User: What chemical problem does a binder face on the YozE SAM-like domain-containing protein from an unclassified Phenylobacterium?

Reply: The site mixes helix with loop, and charged side chains with nonpolar ones. A binder, here a nanobody, has to cover greasy surface while replacing the water it strips from polar groups. All structures and binding outcomes here are computed, and none has experimental support.

User: These are the sequences, numbered sequentially along each chain with no antibody scheme.

Target: MALTFRAYIKEAVVTDTPTGGFIADAKQDPGLPEAACWAELRDYLKTRRVGRQAIRDALYAWREFEVARGPEA

Starting nanobody: EVQLVESGGGVVQPGGSLRLSCVASRIRLGSPAMAWYRQTPGNQRDWLATILFKGAAAYADSVKGRFTVSRDNAKNTVYLQMNSLRPEDTALYYCRDLSTDYWGQGTLVTVSS

A model of the two together, with the target as the first chain:
Amino acid sequence: MALTFRAYIKEAVVTDTPTGGFIADAKQDPGLPEAACWAELRDYLKTRRVGRQAIRDALYAWREFEVARGPEA
Amino acid sequence: EVQLVESGGGVVQPGGSLRLSCVASRIRLGSPAMAWYRQTPGNQRDWLATILFKGAAAYADSVKGRFTVSRDNAKNTVYLQMNSLRPEDTALYYCRDLSTDYWGQGTLVTVSS
């Protein structure tokens, strides 16, 4: 069973960091896609008109998810 | 500072089972995603499984169906149940805290006739 991005966000702990801020927002976002790759998440965020720093924060969270799901995803 | 201590390794016959434990000595801040790896001499550490705080898990294809990761958050412990062990599972097994990148010292598993 593969770990999905939405499952990762559901279980992630919100820290007092910029990446933690993204995770808190993502937990509250009913439109958050079940993104299969970074590009899908990034494209979704661009439709939401978030700033460049928010995109960077999301990339860091995406990278943490990639480590958690392992190299075979 | 997080300290991780693996235990439960030993010698087992092919087809046997072992359960490894990884005890964290401190409550960590942030995301407590934990993972198991193994290493044979001269090779990189291979990822085996990840478990998230509430129990969602992922597995490497090489161990799917044979290994199960679980956790007991009240005891700050993560387990790796290894069934149907094969000689190629012989390795030093490590747990890793994915958010802090701390590793344990490893526990040796030997599978031989």

The starting nanobody has no reliable pose, so its residues have no assignable contacts. Is it true that Leu52→Glu, Phe53→Val and Ala57→Tyr, in its CDR2 loop, would leave binding unaffected?

Reply: No, predicted binding drops. The variant has no reliable pose either, so contacts cannot explain why. The start remains the working design, on which each step builds until something beats it.

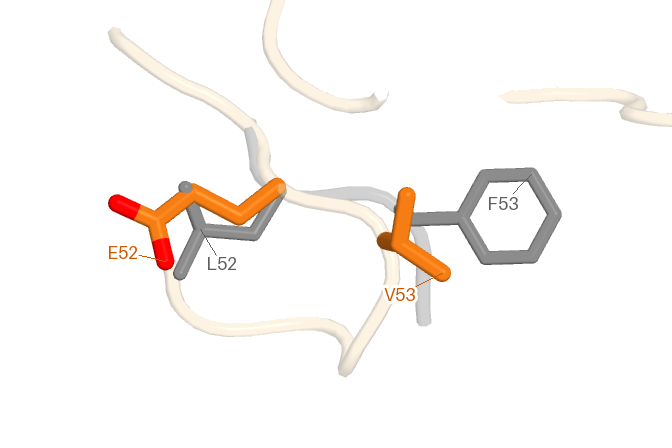
Leu52→Glu and Phe53→Val are overlaid with no target residue near enough to draw; close-ups show old side chains in gray, new ones in orange and target residues in blue. In every panel, a dashed line is a polar contact in that particular model; the description keeps to bonds found in a majority of the models.

User: Characterise the outcome of Thr50→Asn, Leu52→Lys and Ala56→Phe, also in CDR2.

Reply: Predicted binding is impaired, and the placement stays uncertain. Both charges have now accompanied a loss at position 52, which may prefer a nonpolar side chain.

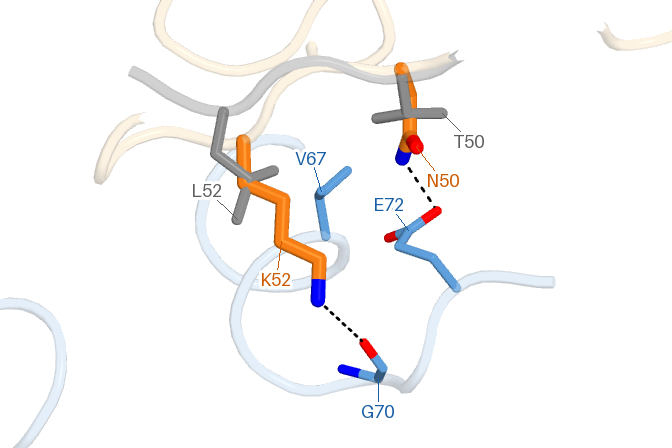
Leu52→Lys and Thr50→Asn are overlaid near target Val67, Gly70 and Glu72.

User: If we make Leu29→Ile and Gly30→Ser in CDR1, with Phe53→Pro, do we lose affinity?

Reply: No, predicted affinity is roughly kept. A pose does emerge: Pro53 rests against target Glu11 and Val13, Ser30 grazes Val13, and Ile29 has no lasting contact. Without a gain, the mutations are not carried forward.

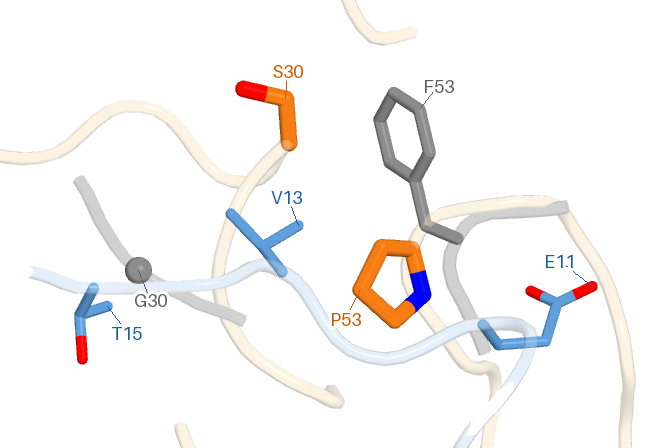
Phe53→Pro and Gly30→Ser appear with target Glu11, Val13 and Thr15.

User: After Thr50→Lys, Leu52→Gly and Lys54→Asp in CDR2, how well does the nanobody bind?

Reply: Less well than the start, by prediction. Glycine removes a nonpolar side chain and aspartate reverses a charge, but no dependable pose shows whether either matters.

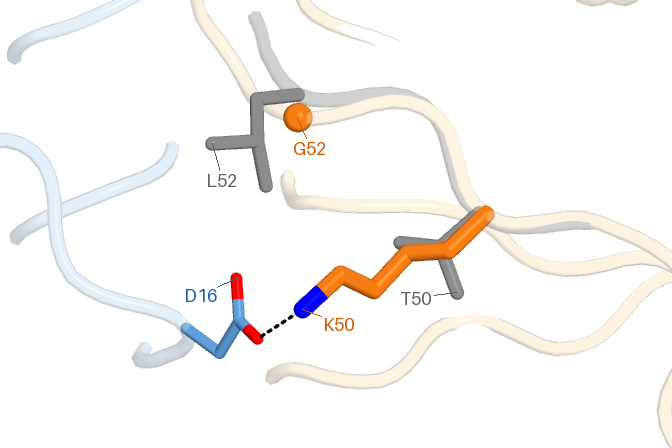
Leu52→Gly and Thr50→Lys are overlaid near target Asp16.

User: Do Ser31→Arg in CDR1, Lys54→Gln in CDR2 and Arg96→Ile in CDR3 reduce affinity?

Reply: Yes, computed affinity seems to decrease. The binder still has no settled position, leaving the cause open.

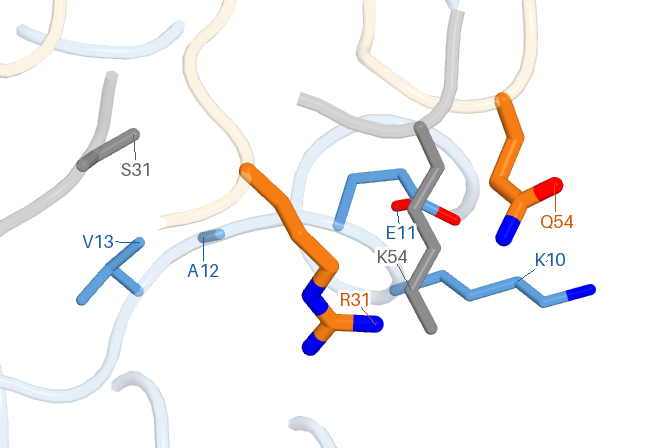
Lys54→Gln and Ser31→Arg appear with target Lys10, Glu11, Ala12 and Val13.

User: Would Ser31→Arg with Tyr59→Asp in CDR2 and Leu98→Asn in CDR3 leave binding unaffected?

Reply: No, modelled binding falls, again without a trustworthy pose. Arg31 features in two losses, though never alone. The start is still the working design.

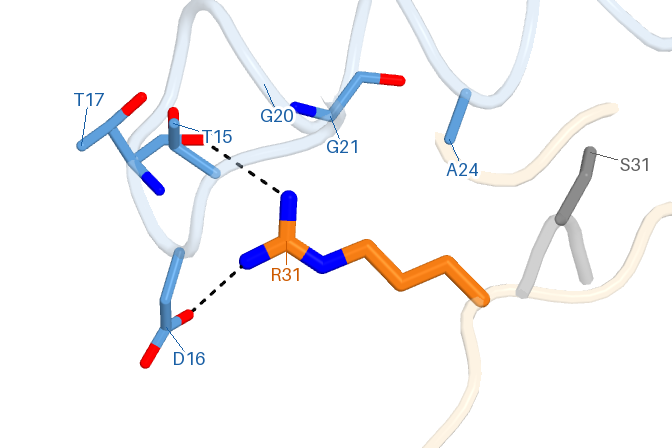
Ser31→Arg is overlaid near target Thr15, Asp16 and Thr17.

User: Characterise the outcome of Ser31→Thr, Phe53→Pro and Leu98→Ile, one mutation in each loop.

Reply: Predicted binding is greatly improved, and this becomes the working design. Ile98 lies against Val67 and Ala68 on a target helix, Pro53 meets Glu11 and Val13, and Thr31 brushes Val13.

Proline restricts the backbone and may shape CDR2 for docking, while branched isoleucine suits a small nonpolar patch. Pro53 brought no gain with different partners earlier, so the credit belongs to the combination.

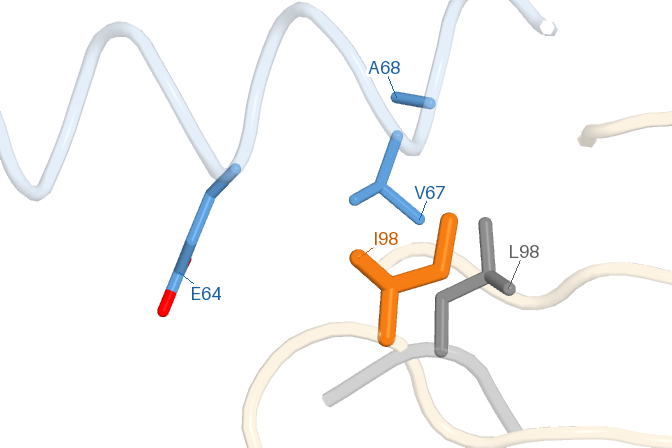
Leu98→Ile appears with target Glu64, Val67 and Ala68.

User: Besides those contacts at 31 and 53, binder Lys54 leans on target Glu11 and hydrogen-bonds to it through its backbone. If we make Thr31→Asn, Pro53→Lys and Lys54→Tyr, do we lose affinity?

Reply: Yes, predicted affinity falls sharply. Tyr54 keeps both interactions, and Asn31 skims target Tyr8, Ala12 and Val13, but Lys53 hardly reaches Glu11 and Val13. Losing proline's snug fit and rigidity is a plausible cause.

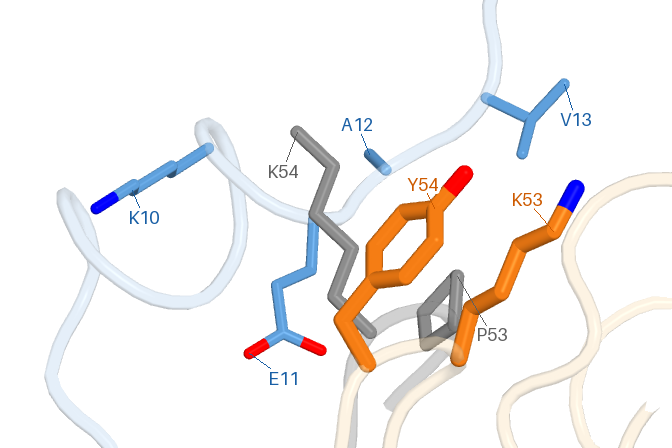
Pro53→Lys and Lys54→Tyr appear with target Lys10, Glu11, Ala12 and Val13.

User: Binder Arg28 has no lasting contact, Thr31 brushes target Val13, and Ala58 grazes Met1 and Leu3. After Arg28→Tyr, Thr31→Val and Ala58→Val, how well does it bind?

Reply: Much less well, the prediction says. Tyr28 stays off the target, Val31 still brushes Val13, and Val58 actually sits more firmly on Leu3. The contacts do not explain this loss.

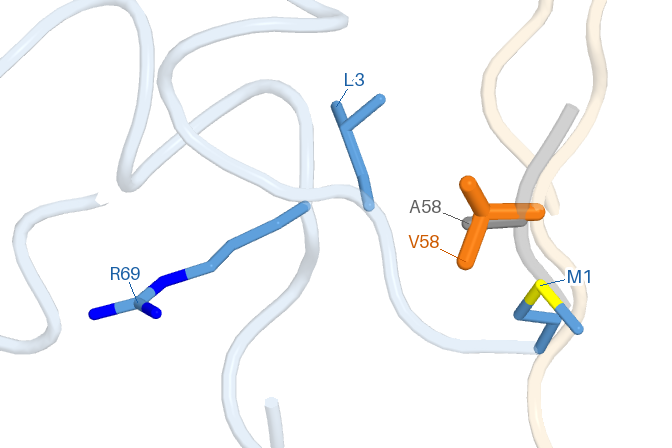
Ala58→Val appears with target Met1, Leu3 and Arg69.

User: Binder Leu52 nestles against target Leu3, Tyr8 and Glu11, while Tyr59 just reaches Met1. Do Arg28→Lys, Leu52→Phe and Tyr59→Asn reduce affinity?

Reply: Yes, predicted affinity decreases steeply, and the pose becomes unreliable. Leu52 is the most engaged of the three, and a rigid aromatic ring may not fit its space.

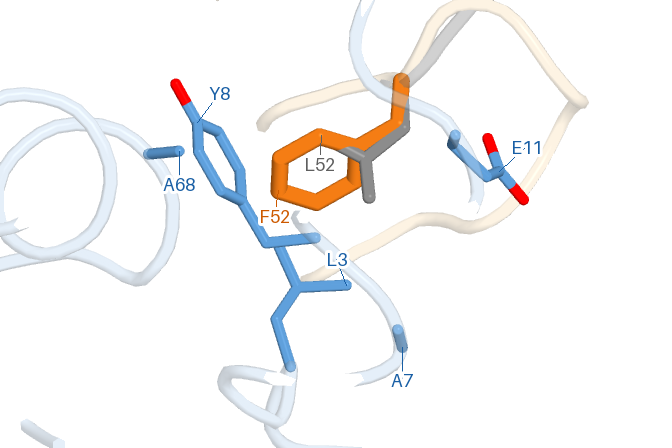
Leu52→Phe is overlaid near target Leu3, Tyr8 and Glu11.

User: The backbones of binder Gly55 and Ala56 hydrogen-bond to target Glu11, which Ala56 also rests against. Would Gly55→His, Ala56→His and Ala58→Leu leave binding unaffected?

Reply: No, computed binding drops heavily and no clear pose survives. Three small residues grow at once, possibly crowding the turn that presents its backbone to the glutamate.

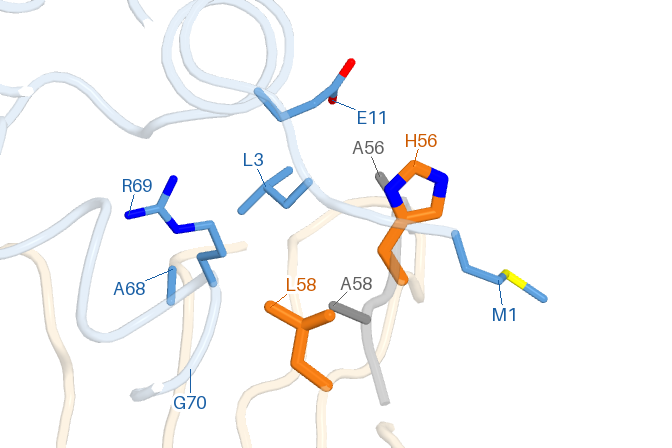
Ala58→Leu and Ala56→His appear with target Met1, Leu3, Glu11 and Arg69.

User: Binder Ile98 covers target Val67 and Ala68, and Ser99 grazes Glu64. Characterise the outcome of Arg28→Ser, Ile98→Leu and Ser99→Arg.

Reply: Predicted binding is impaired. Leu98 covers the same pair, Ser28 makes no lasting contact, and Arg99 skims target Thr15 instead of pairing with Glu64. Arginine may be too long there, or leucine may fit less neatly; this step cannot separate them.

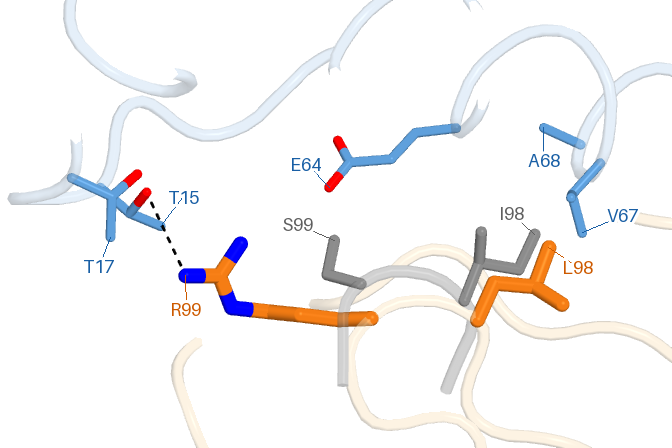
Ile98→Leu and Ser99→Arg appear with target Thr15, Glu64, Val67 and Ala68.

User: Binder Gly30 lightly touches target Val13. If we make Gly30→Pro, Leu52→Phe and Gly55→Ser, the last two beside Glu11, do we lose affinity?

Reply: Yes, predicted affinity falls a long way, with no credible pose. Phe52 is again a suspect, but replacing two glycines could also forbid backbone angles that the loops need.

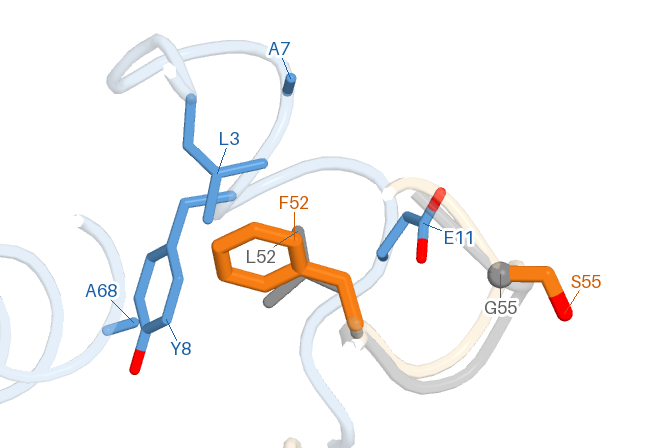
Leu52→Phe and Gly55→Ser are overlaid near target Leu3, Tyr8 and Glu11.

User: Binder Leu52 and Pro53 flank target Glu11, and Ser99 sits by Glu64. After Leu52→Val, Pro53→Gln and Ser99→Tyr, how well does it bind?

Reply: Probably far less well, and the modelled pose is lost. Valine may be too short to span target Leu3 and Tyr8, while glutamine gives up proline's stiffness.

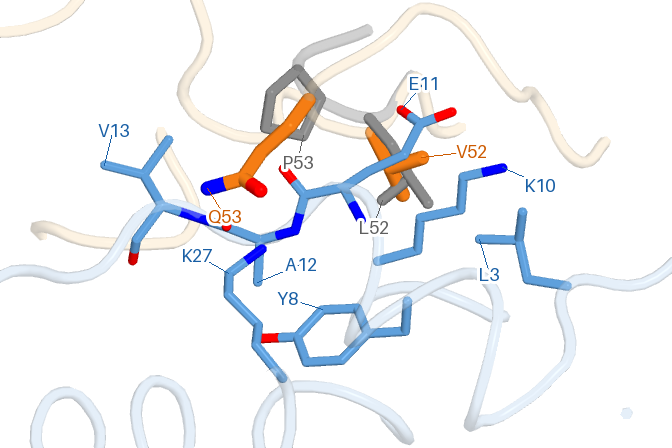
Leu52→Val and Pro53→Gln are overlaid near target Leu3, Tyr8, Glu11 and Val13.

User: Binder Pro32 has no lasting contact, while Lys54 and Ala56 each touch target Glu11 and give it a backbone hydrogen bond. Do Pro32→Asn, Lys54→Gly and Ala56→Thr reduce affinity?

Reply: No, predicted affinity increases, making this the working design. Both backbone bonds persist, and Thr56 adds a side-chain hydrogen bond to Glu11. Asn32 stays off the target, but neighbouring Thr31 now settles against Val13.

The extra hydroxyl suits a carboxylate, and glycine may ease the turn, though neither is tested alone. Evidently the lysine's positive charge is dispensable in this combination.

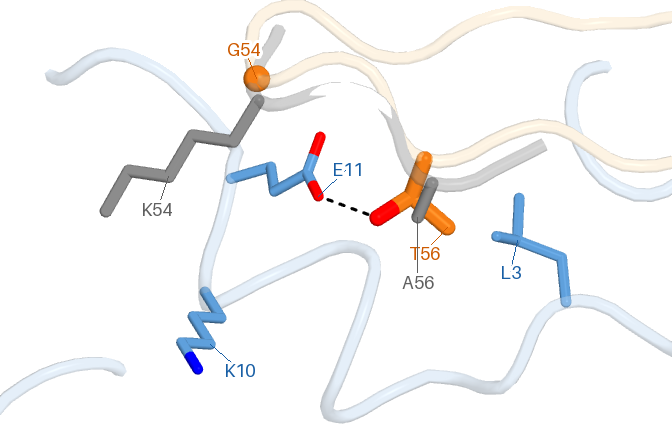
Ala56→Thr and Lys54→Gly appear with target Leu3, Lys10 and Glu11.

User: Binder Thr50 touches target Ala68 and hydrogen-bonds to its backbone, Pro53 rests on Glu11, and Ile98 covers Val67 and Ala68. Would Thr50→Ile, Pro53→Glu and Ile98→Leu leave binding unaffected?

Reply: No, predicted binding drops severely, without a dependable pose. Isoleucine lacks the hydroxyl for that bond, and Glu53 would bring negative charge close to target Glu11. Either could contribute, as could Leu98.

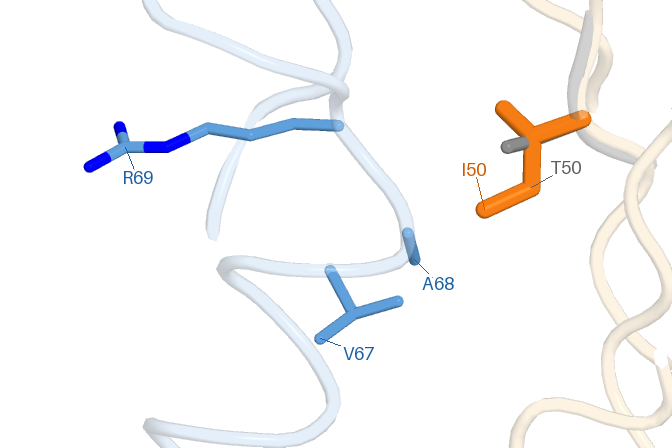
Thr50→Ile is overlaid near target Val67, Ala68 and Arg69.

User: Binder Gly54 and Gly55 offer their backbones to target Glu11, and Leu52 still spans Leu3, Tyr8 and Glu11. Characterise the outcome of Leu52→Val, Gly54→Ser and Gly55→Asp.

Reply: Predicted binding is badly impaired and the placement turns uncertain. Asp55 could repel the glutamate or distort the turn, while valine offers less nonpolar reach.

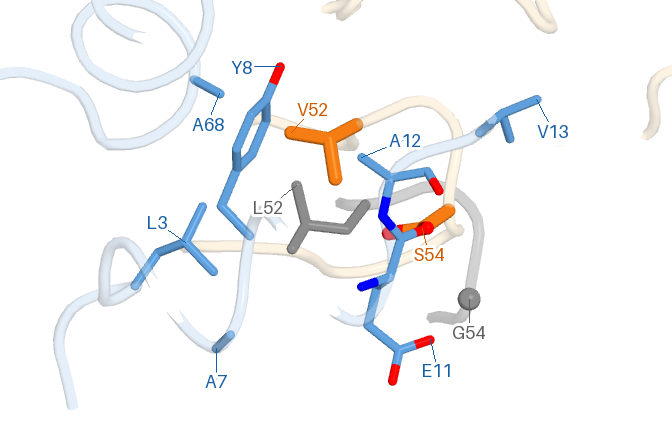
Leu52→Val and Gly54→Ser appear with target Leu3, Tyr8 and Glu11.

User: If we make Pro53→Ser, Gly54→Asn and Gly55→Asp, all at residues contacting target Glu11, do we lose affinity?

Reply: Yes, computed affinity falls greatly, and no firm pose remains. Keeping Leu52 is not enough, which suggests that the turn's own shape and charge matter.

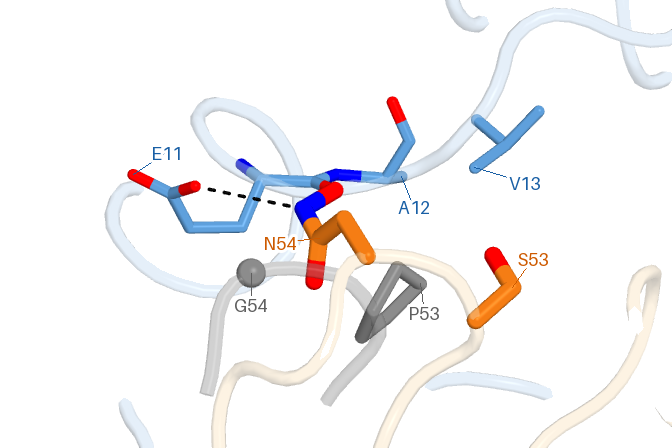
Gly54→Asn and Pro53→Ser appear with target Glu11, Ala12 and Val13.

User: Binder Thr31 rests on target Val13, Gly54 bonds to Glu11, and Ser99 now hydrogen-bonds to Glu64. After Thr31→Asn, Gly54→Pro and Ser99→Arg, how well does it bind?

Reply: Far less well, by prediction, with no reliable pose. Proline has no backbone NH to donate to Glu11, and the other mutations may disturb the Val13 and Glu64 contacts.

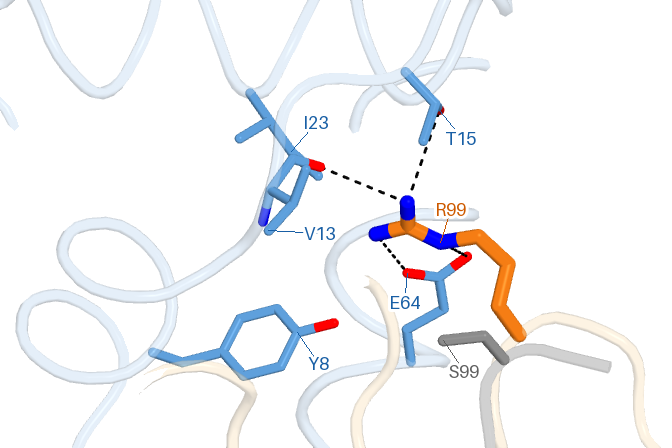
Ser99→Arg appears with target Tyr8, Val13, Thr15 and Glu64.

User: Which design comes out best overall?

Reply: The one carrying Ser31→Thr, Pro32→Asn, Phe53→Pro, Lys54→Gly, Ala56→Thr and Leu98→Ile. It is predicted to bind far better than the start, although confidence in its interface is only moderate.

Its sequence is: EVQLVESGGGVVQPGGSLRLSCVASRIRLGTNAMAWYRQTPGNQRDWLATILPGGTAAYADSVKGRFTVSRDNAKNTVYLQMNSLRPEDTALYYCRDISTDYWGQGTLVTVSS

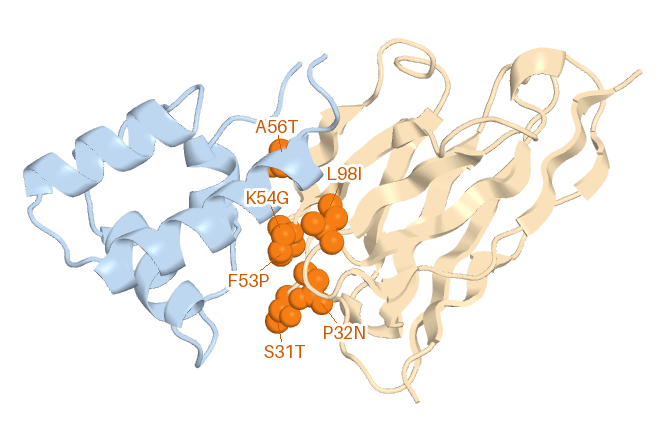
The final complex shows the target in pale blue and the binder in pale orange, with side chains that differ from the start as orange spheres.

User: What does this target want from a binder?

Reply: The predictions favor a compact CDR2 turn around target Glu11. Binder Pro53 rests against it, the backbones of Gly54, Gly55 and Thr56 hydrogen-bond to it, and Thr56 adds its hydroxyl. Next to the turn, a mid-sized aliphatic Leu52 meets target Leu3 and Tyr8, and a small Ala58 meets Leu3.

Along the target helix bearing Glu64, Val67 and Ala68, they favor small hydroxyl residues and branched nonpolar ones: binder Thr50 bonds to the Ala68 backbone, Ser99 bonds to Glu64, and Ile98 covers Val67 and Ala68. At the edges, binder Thr31 sits on target Val13, and framework Trp47, never varied, lies across Arg69, Gly70 and Pro71.

They disfavor replacing binder Leu52, Pro53 or Gly55, putting acids near target Glu11 or proline at binder position 54, and adding bulk at 58 or 99. Every step changes three residues, so these preferences are inferred from combinations.